# Tuning a helical minibinder against glutaredoxin-C10

Glutaredoxin-C10 is a flowering-plant member of the glutaredoxin family of small thiol redox proteins.

Target sequence: MERVAKLASERAVVVFTASNCGMCHAVTSLLVGELGVNAAVHELDKDPRGRDMERELARRLNGGGGGGRALPAVFVGGNLVGGANRVMSLHLAGELVPMLKNAGALWL

The starting binder was an 87-residue miniprotein with four helices: SPERAARNYLRFAARVFADQAEFARRKGKNDLADELERLTRQMVDEILEFAREQGPKATEKKLHEFVKNDPKAQELFNRIMDVIERI

Predicted complex (target, then binder):
């Protein structure tokens, strides 16, 4: 079983990050700081398998084209939602909170 | 309440992007922090102007639709994200 898929399915919201990454900080500030989501945050630069996981995430986010950004990668309900731009865009459009509620990450 | 939707939206911009500007300053990138703060104020001003035009009937849904569809708001969002990427 792929480590990314296993970790992404273990919590309603899972975020793969790197330390000292501006886009990663912005996403966790939104999800954990502003929205109060109990997200699992995995810092791949501190994981022995982190480089393999980054390659897999880059492949999924960029369709295998390479050269694209791998982190942050946000999963909701075990499904890849996207990176920082996608998540922030969904929030600004009022679509992120309903998605989080549907996955059980936020209560009414 | 519709009035609270505007305040909550402005709080998001102030909180998340202010945290990001502080992060940039801690990395010694004061120019990026300054630019982020300036762009955030411009985006906030656009949202406030729209809310004033809607008056007491401004709703959270209308604010989301405005930001989603307004070319200037979208340009400011994209520039903000470009700054964050460089931090």
């Amino acid at each position: 079983m792929e480590r990314v898929a296993k970790l992404a399915s273990e919590r309603a919201v899972v975020v793969f990050t790197a330390s000292n990454c501006g886009m990663c900080h912005a996403v966790t500030s939104l999800l954990v700081g502003e929205l109060g989501v109990n997200a699992a945050v995995h810092e791949l630069d501190k994981d022995p398998r982190g480089r393999d996981m980054e390659r897999e995430l880059a492949r999924r986010l960029n369709g295998g084209g390479g050269g694209g950004r791998a982190l942050p990668a946000v999963f909701v309900g075990g499904n890849l939602v996207g990176g920082a731009n996608r998540v922030m865009s969904l929030h600004l459009a009022g679509e992120l909170v309903p998605m989080l509620k549907n996955a059980g990450a936020l209560w009414l | 309440s519709p009035e609270r939707a505007a305040r909550n939206y402005l709080r998001f911009a102030a909180r998340v992007f202010a945290d990001q500007a502080e992060f940039a300053r801690r990395k010694g990138k004061n120019d990026l922090a300054d630019e982020l703060e300036r762009l955030t104020r411009q985006m906030v001003d656009e949202i406030l102007e729209f809310a004033r035009e809607q008056g007491p009937k401004a709703t959270e849904k209308k604010l989301h639709e405005f930001v989603k569809n307004d070319p200037k708001a979208q340009e400011l969002f994209n520039r903000i994200m470009d700054v964050i990427e460089r931090i």

The target site is mostly helical. One side runs from the loop residues Asn20 and Cys21 into a helix bearing Gly22, Met23, His25, Ala26, Ser29, Leu30 and Glu34. The other stretches from Ala84 to Glu95 and includes the hydrophobic Met88 and Leu92, while Arg69 contributes a positive charge from a separate loop.

All structures and binding outcomes here were computational estimates, and none was measured. Each mutant was made from, and compared with, the best design so far, called the incumbent. Mutations always refer to the binder.

## 1. Glu85→Ile

Predicted affinity fell with Glu85→Ile, in helix 4. The glutamate had rested against the target's Met23 and Arg69, forming a salt bridge with the arginine. Isoleucine touched both but could not pair with the charge, which probably explains the drop. The binder's Asp19 also lost its hydrogen bond to target Ser29.

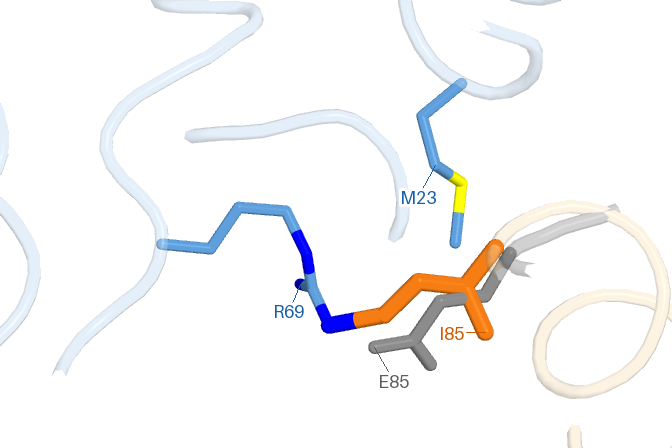
Glu85→Ile beside target Met23 and Arg69, with the old side chain in gray, the new one in orange and target residues in blue. Each close-up shows one of several predicted models, with close polar atoms joined by dashes; the description keeps to bonds found in a majority of the models.

## 2. Ile84→His

Ile84→His, also in helix 4, ranked worse. Isoleucine had covered the target's Gly22, Met23 and Ala26. Histidine lost Gly22, and the binder's Gln20 lost its hydrogen bond to the Ala26 backbone. A polar ring may fit this nonpolar patch less well than a branched hydrocarbon.

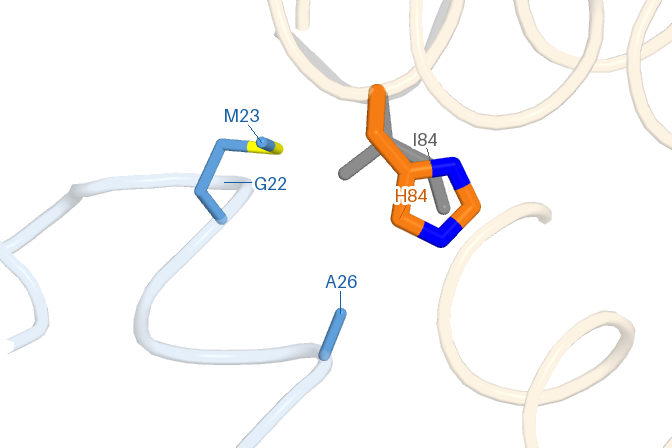
Ile84→His with target Gly22, Met23 and Ala26.

## 3. Phe12→Tyr/Arg15→Ala

The helix 1 pair Phe12→Tyr/Arg15→Ala left predicted affinity about the same. Phenylalanine had reached the target's Leu30, Met88, His91 and Leu92, whereas tyrosine met only His91. Alanine gave up the arginine's salt bridge to target Glu34. A new contact between binder Val16 and target Met88 may have compensated, or the lost contacts may have contributed little.

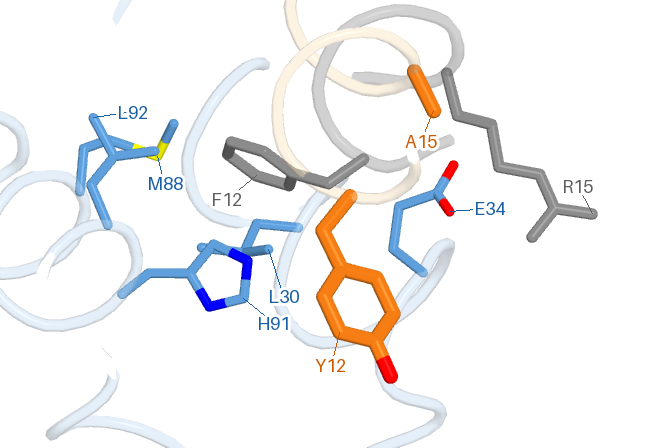
Phe12→Tyr/Arg15→Ala with target Leu30, Glu34, Met88, His91 and Leu92.

## 4. Gln20→Asn

Gln20→Asn, in helix 1, was predicted to be tolerated, without a gain. Glutamine had hydrogen-bonded to the target backbone at Gly22 and Ala26 and lain against His25 and Ala26. The shorter amide merely touched Ala26, suggesting that those hydrogen bonds had offered little net benefit.

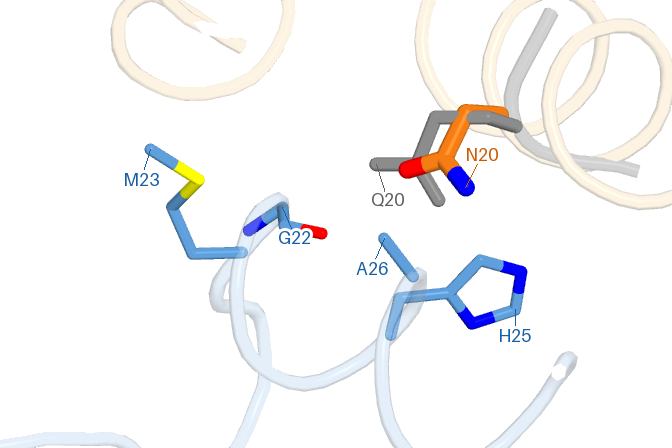
Gln20→Asn near target Gly22, Met23, His25 and Ala26.

## 5. Asp19→Tyr

Asp19→Tyr, in helix 1, was expected to reduce affinity, so the starting design remained the incumbent. Aspartate had hydrogen-bonded to the target's Ser29, which tyrosine only grazed. The bulky ring apparently removed a polar interaction and supplied nothing in its place.

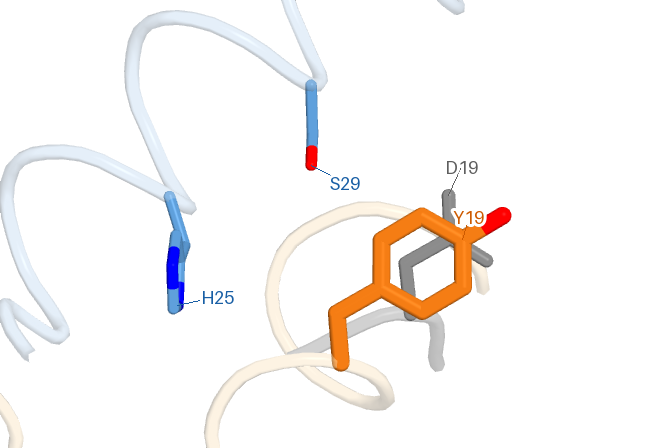
Asp19→Tyr beside target His25 and Ser29.

## 6. Tyr9→Gln/Phe12→Pro

With Tyr9→Gln/Phe12→Pro in helix 1, predicted affinity rose, and this mutant became the incumbent. Tyrosine had leaned on the target's Leu92, but glutamine found no lasting partner. Proline touched target Glu34 in place of the phenylalanine's Leu30, Met88, His91 and Leu92. Hydrogen bonds from binder Asp19, Gln20 and His64 to target Ser29, Ala26 and Leu92, respectively, also disappeared.

These contacts do not explain the gain. Proline restricts the backbone and might have changed how the helix sat, but neither mutation was tested alone.

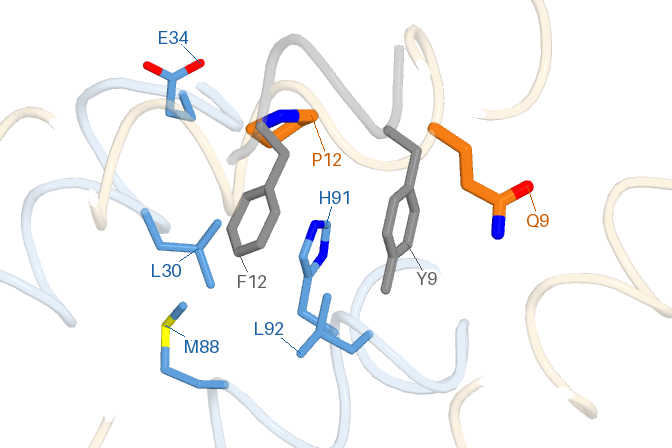
Tyr9→Gln/Phe12→Pro with target Leu30, Glu34, Met88, His91 and Leu92.

## 7. Val67→Ala

Val67→Ala, in helix 3, ranked level with the new incumbent. Valine had sat against the target's Leu92, and the smaller alanine hardly reached it. This particular hydrophobic contact therefore seemed dispensable.

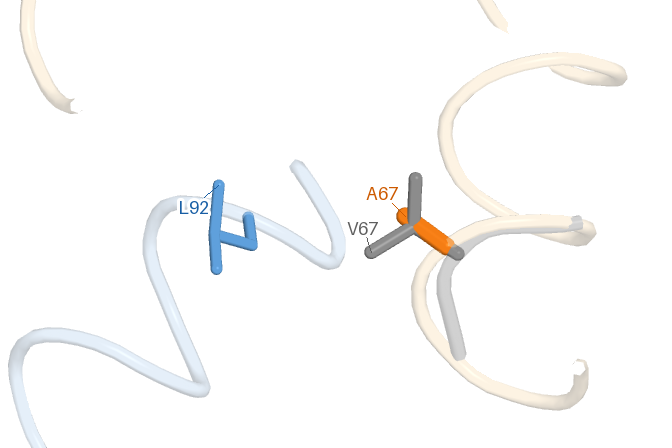
Val67→Ala beside target Leu92.

## 8. Met43→Phe

Met43→Phe, in helix 2, was expected to enhance affinity and was carried forward. In the incumbent, methionine only brushed the target's Leu92, whereas phenylalanine settled against it. A broad, rigid ring probably covered the leucine better than a flexible chain, with less freedom to lose on binding.

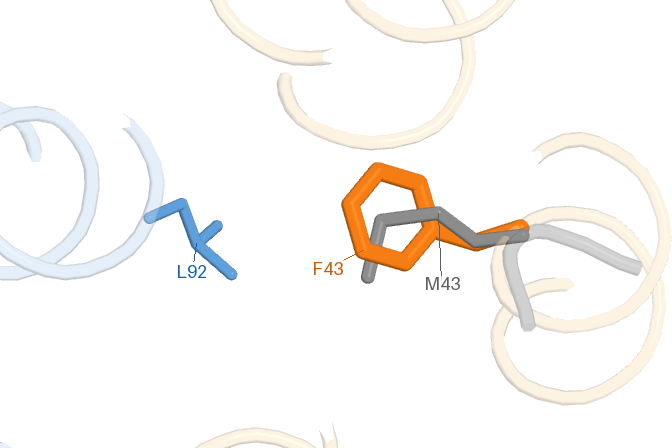
Met43→Phe beside target Leu92.

## 9. Ala13→Met/Phe43→Tyr

Predicted affinity held steady with Ala13→Met/Phe43→Tyr. In helix 1, methionine extended the alanine's contact with target Leu92 to Leu30, Met88 and His91, while tyrosine kept an aromatic ring against Leu92. Among other shifts, binder Asp19 gained hydrogen bonds to target His25 and Ser29, and binder Phe17 lost target Met88. Gains and losses may have cancelled, and neither mutation was kept.

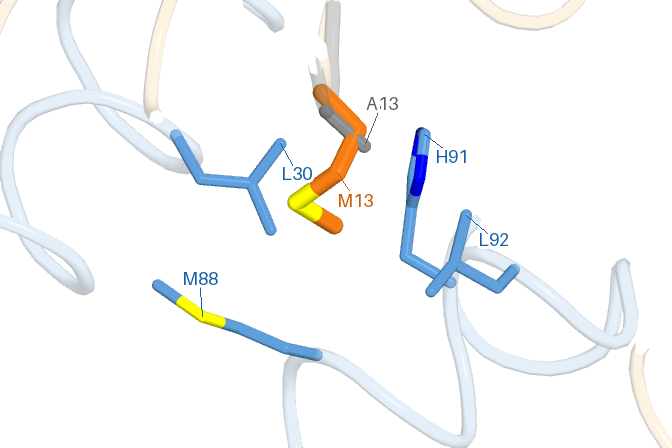
Ala13→Met with target Leu30, Met88, His91 and Leu92.

## 10. Gln20→Val

The Gln20→Val mutant was expected to be a stronger binder and took over as incumbent. Glutamine had touched the target's Ala26 and hydrogen-bonded to His25 and the Gly22 backbone. Valine nestled against His25 and Ala26, while binder Asp19 gained hydrogen bonds to target His25 and Ser29, and binder Phe23 reached target Asn20.

Burying an amide costs it its bonds to water. That may be why glutamine and asparagine had ranked alike here, while a compact nonpolar group did better.

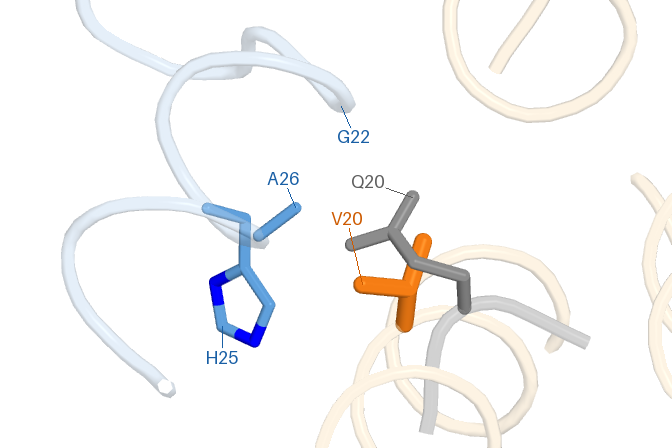
Gln20→Val with target Gly22, His25 and Ala26.

## 11. Phe77→Leu

Phe77→Leu, in helix 4, was predicted to be neutral. The ring had spanned the target's Met88, Ser89 and Leu92, and leucine retained only Leu92. A smaller hydrophobic side chain was apparently sufficient, though the incumbent kept its phenylalanine.

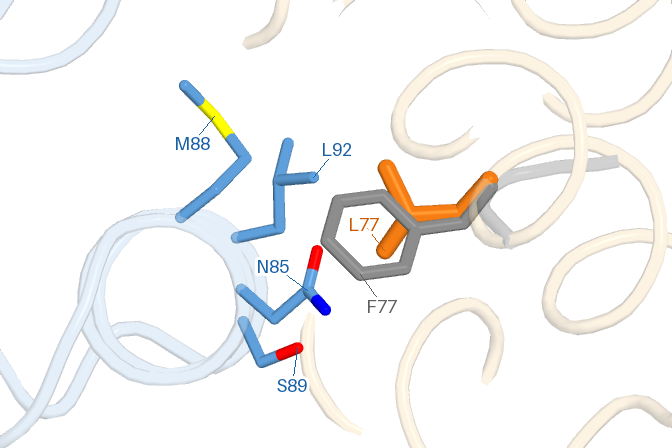
Phe77→Leu near target Asn85, Met88, Ser89 and Leu92.

## 12. Asp19→Glu/Lys27→Ala

Asp19→Glu/Lys27→Ala, both in helix 1, ranked about the same as the incumbent. Glutamate lay against the target's His25 and preserved the aspartate's hydrogen bond to it, but lost the bond to Ser29. Alanine abandoned the lysine's contact and backbone hydrogen bond with target Asn20. Unlike the earlier tyrosine, glutamate still had a polar partner, which may have been enough.

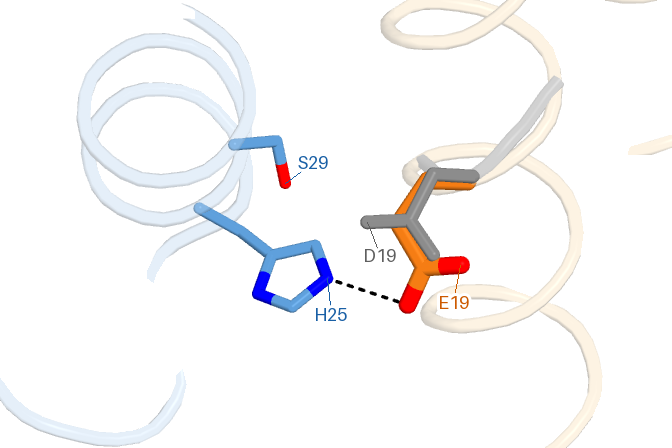
Asp19→Glu beside target His25 and Ser29.

## 13. Phe23→Leu

Predicted affinity was essentially unchanged by Phe23→Leu, in helix 1. Phenylalanine had stretched across the target's Asn20, Cys21, Gly22 and His25, while leucine reached only His25. Covering the loop seemed to add little, although a new contact between binder Asp19 and target His25 may have offset the loss.

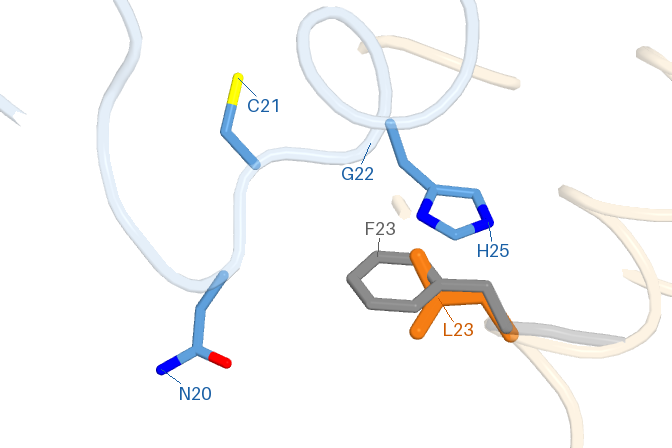
Phe23→Leu with target Asn20, Cys21, Gly22 and His25.

## 14. Asn8→Arg/His64→Ala

Asn8→Arg/His64→Ala was expected neither to enhance nor to reduce affinity. Position 8, in helix 1, had no persistent target contact with either side chain. In helix 3, histidine had touched the target's Ala93 and Gly94, and alanine kept Ala93. The ring appeared unnecessary, at least in this pairing.

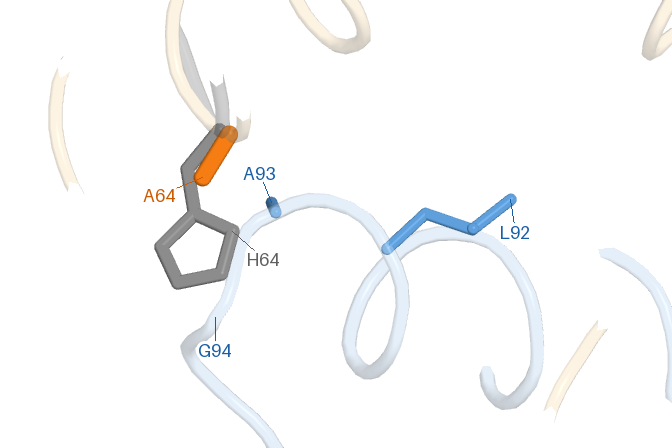
His64→Ala near target Leu92, Ala93 and Gly94.

## 15. Val16→Trp

Val16→Trp, in helix 1, was predicted to be severely damaging. Valine had sat among the target's Ala26, Ser29, Leu30 and Met88. Tryptophan kept these neighbours and even added a hydrogen bond to the Ala26 backbone.

Elsewhere, however, binder Arg15 lost its salt bridge to target Glu34, and binder Phe17 and Val20 parted from target Met88 and His25, respectively. The large indole probably wedged the helix out of position, at a cost well beyond its local gain.

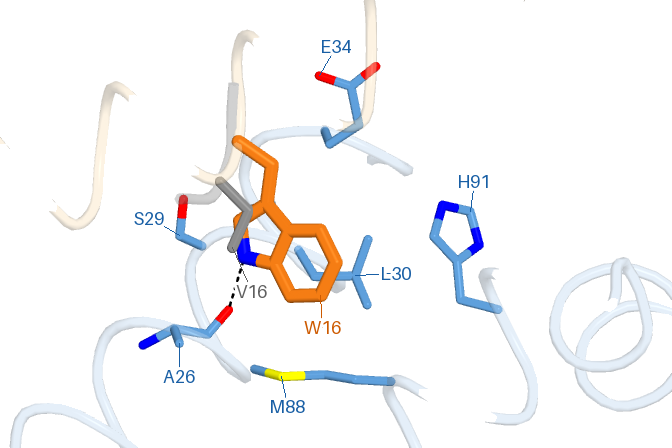
Val16→Trp among target Ala26, Ser29, Leu30, Glu34, Met88 and His91.

## 16. His64→Gln

His64→Gln ranked on a par with the incumbent. Glutamine lay against the target's Ala93 and Gly94 as histidine had, although binder Lys68 lost touch with Ala93. This part of the site seemed indifferent to the choice between ring and amide.

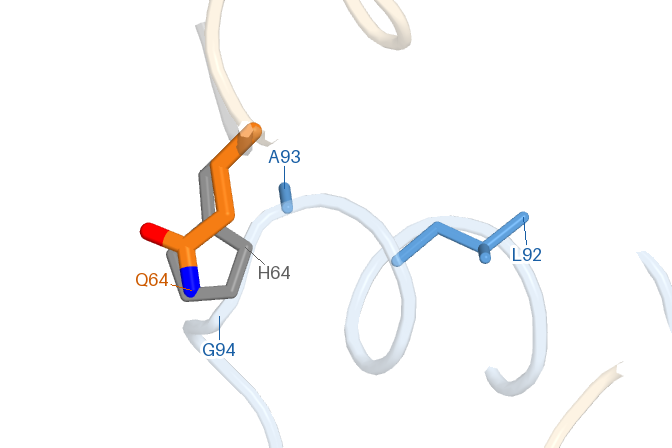
His64→Gln near target Leu92, Ala93 and Gly94.

## 17. Phe23→Leu/His64→Arg

The combination Phe23→Leu/His64→Arg made no clear difference to predicted affinity. Leucine again kept the target's His25 while giving up Asn20, Cys21 and Gly22. Arginine preserved the histidine's contacts with target Ala93 and Gly94 but formed no salt bridge, consistent with position 64 having little chemical preference.

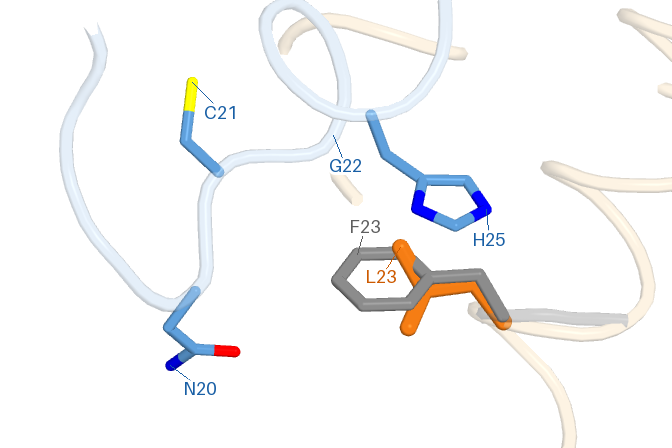
Phe23→Leu beside target Asn20, Cys21, Gly22 and His25.

## 18. Ala13→Ile

The Ala13→Ile mutant was expected to bind about as well as the incumbent. Isoleucine made firm contact with the target's His91 and Leu92, which alanine had only skimmed. Meanwhile, binder Phe17, Val20 and Phe77 lost target Met88, His25 and Ser89, respectively. As with methionine here, extra bulk seemed to trade some contacts for others.

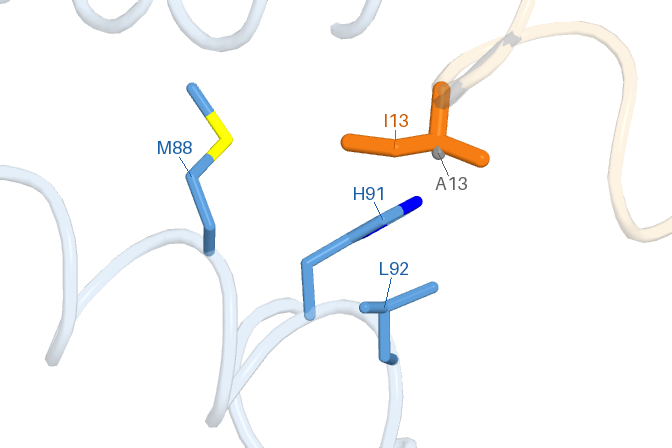
Ala13→Ile with target Met88, His91 and Leu92.

## 19. Val16→Ala

Val16→Ala was predicted to be tolerated, leaving the incumbent in place. Alanine retained the target's Ser29 and Leu30 but no longer reached Ala26 or Met88, and binder Asp19 gained close contact with Ser29. Set beside the tryptophan result, this suggested that overfilling the position mattered much more than underfilling it.

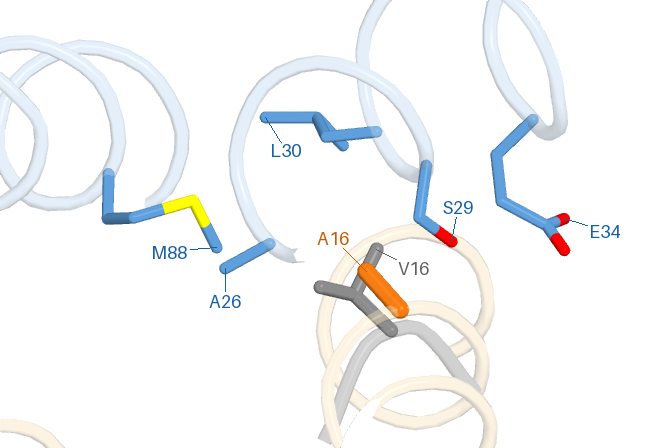
Val16→Ala among target Ala26, Ser29, Leu30, Glu34 and Met88.

## The final design and what the target favors

The best design was mutant 10, carrying Tyr9→Gln/Phe12→Pro/Gln20→Val/Met43→Phe. It ranked far better than the start, and its interface was predicted with confidence.

Final sequence: SPERAARNQLRPAARVFADVAEFARRKGKNDLADELERLTRQFVDEILEFAREQGPKATEKKLHEFVKNDPKAQELFNRIMDVIERI

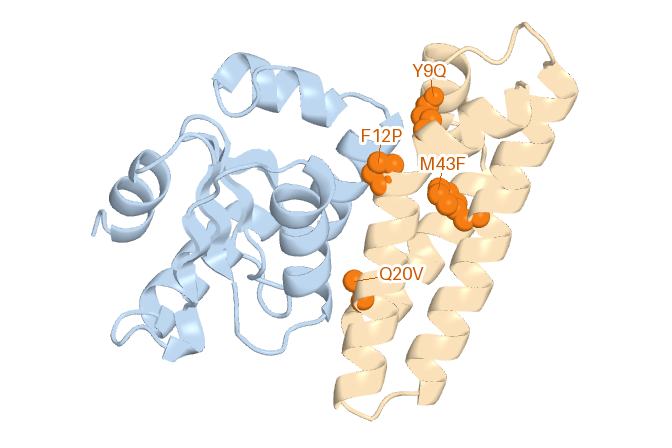
The whole final complex, with the target in pale blue, the binder in pale orange and side chains that differ from the start as orange spheres.

The predictions favor a well-fitted hydrophobic interface. On the binder, that means a small side chain at position 16, valine at 20 against the target's His25 and Ala26, an aromatic ring at 43 against target Leu92, and isoleucine at 84 over target Gly22, Met23 and Ala26. Binder Phe17 and Met81 also contacted target Met88, but were never varied. Glutamine at 9 and proline at 12 are favored as a pair, for reasons the contacts leave unclear.

Around this core, the predictions favor acidic binder residues with partners in reach: glutamate at 85 for target Arg69, and aspartate or glutamate at 19 near target His25 and Ser29. Binder positions 13, 23, 64, 67 and 77 appear more forgiving. The changes predicted to be worth avoiding are hydrophobic replacements for those acids, a polar ring at 84 and, above all, a bulky side chain at 16.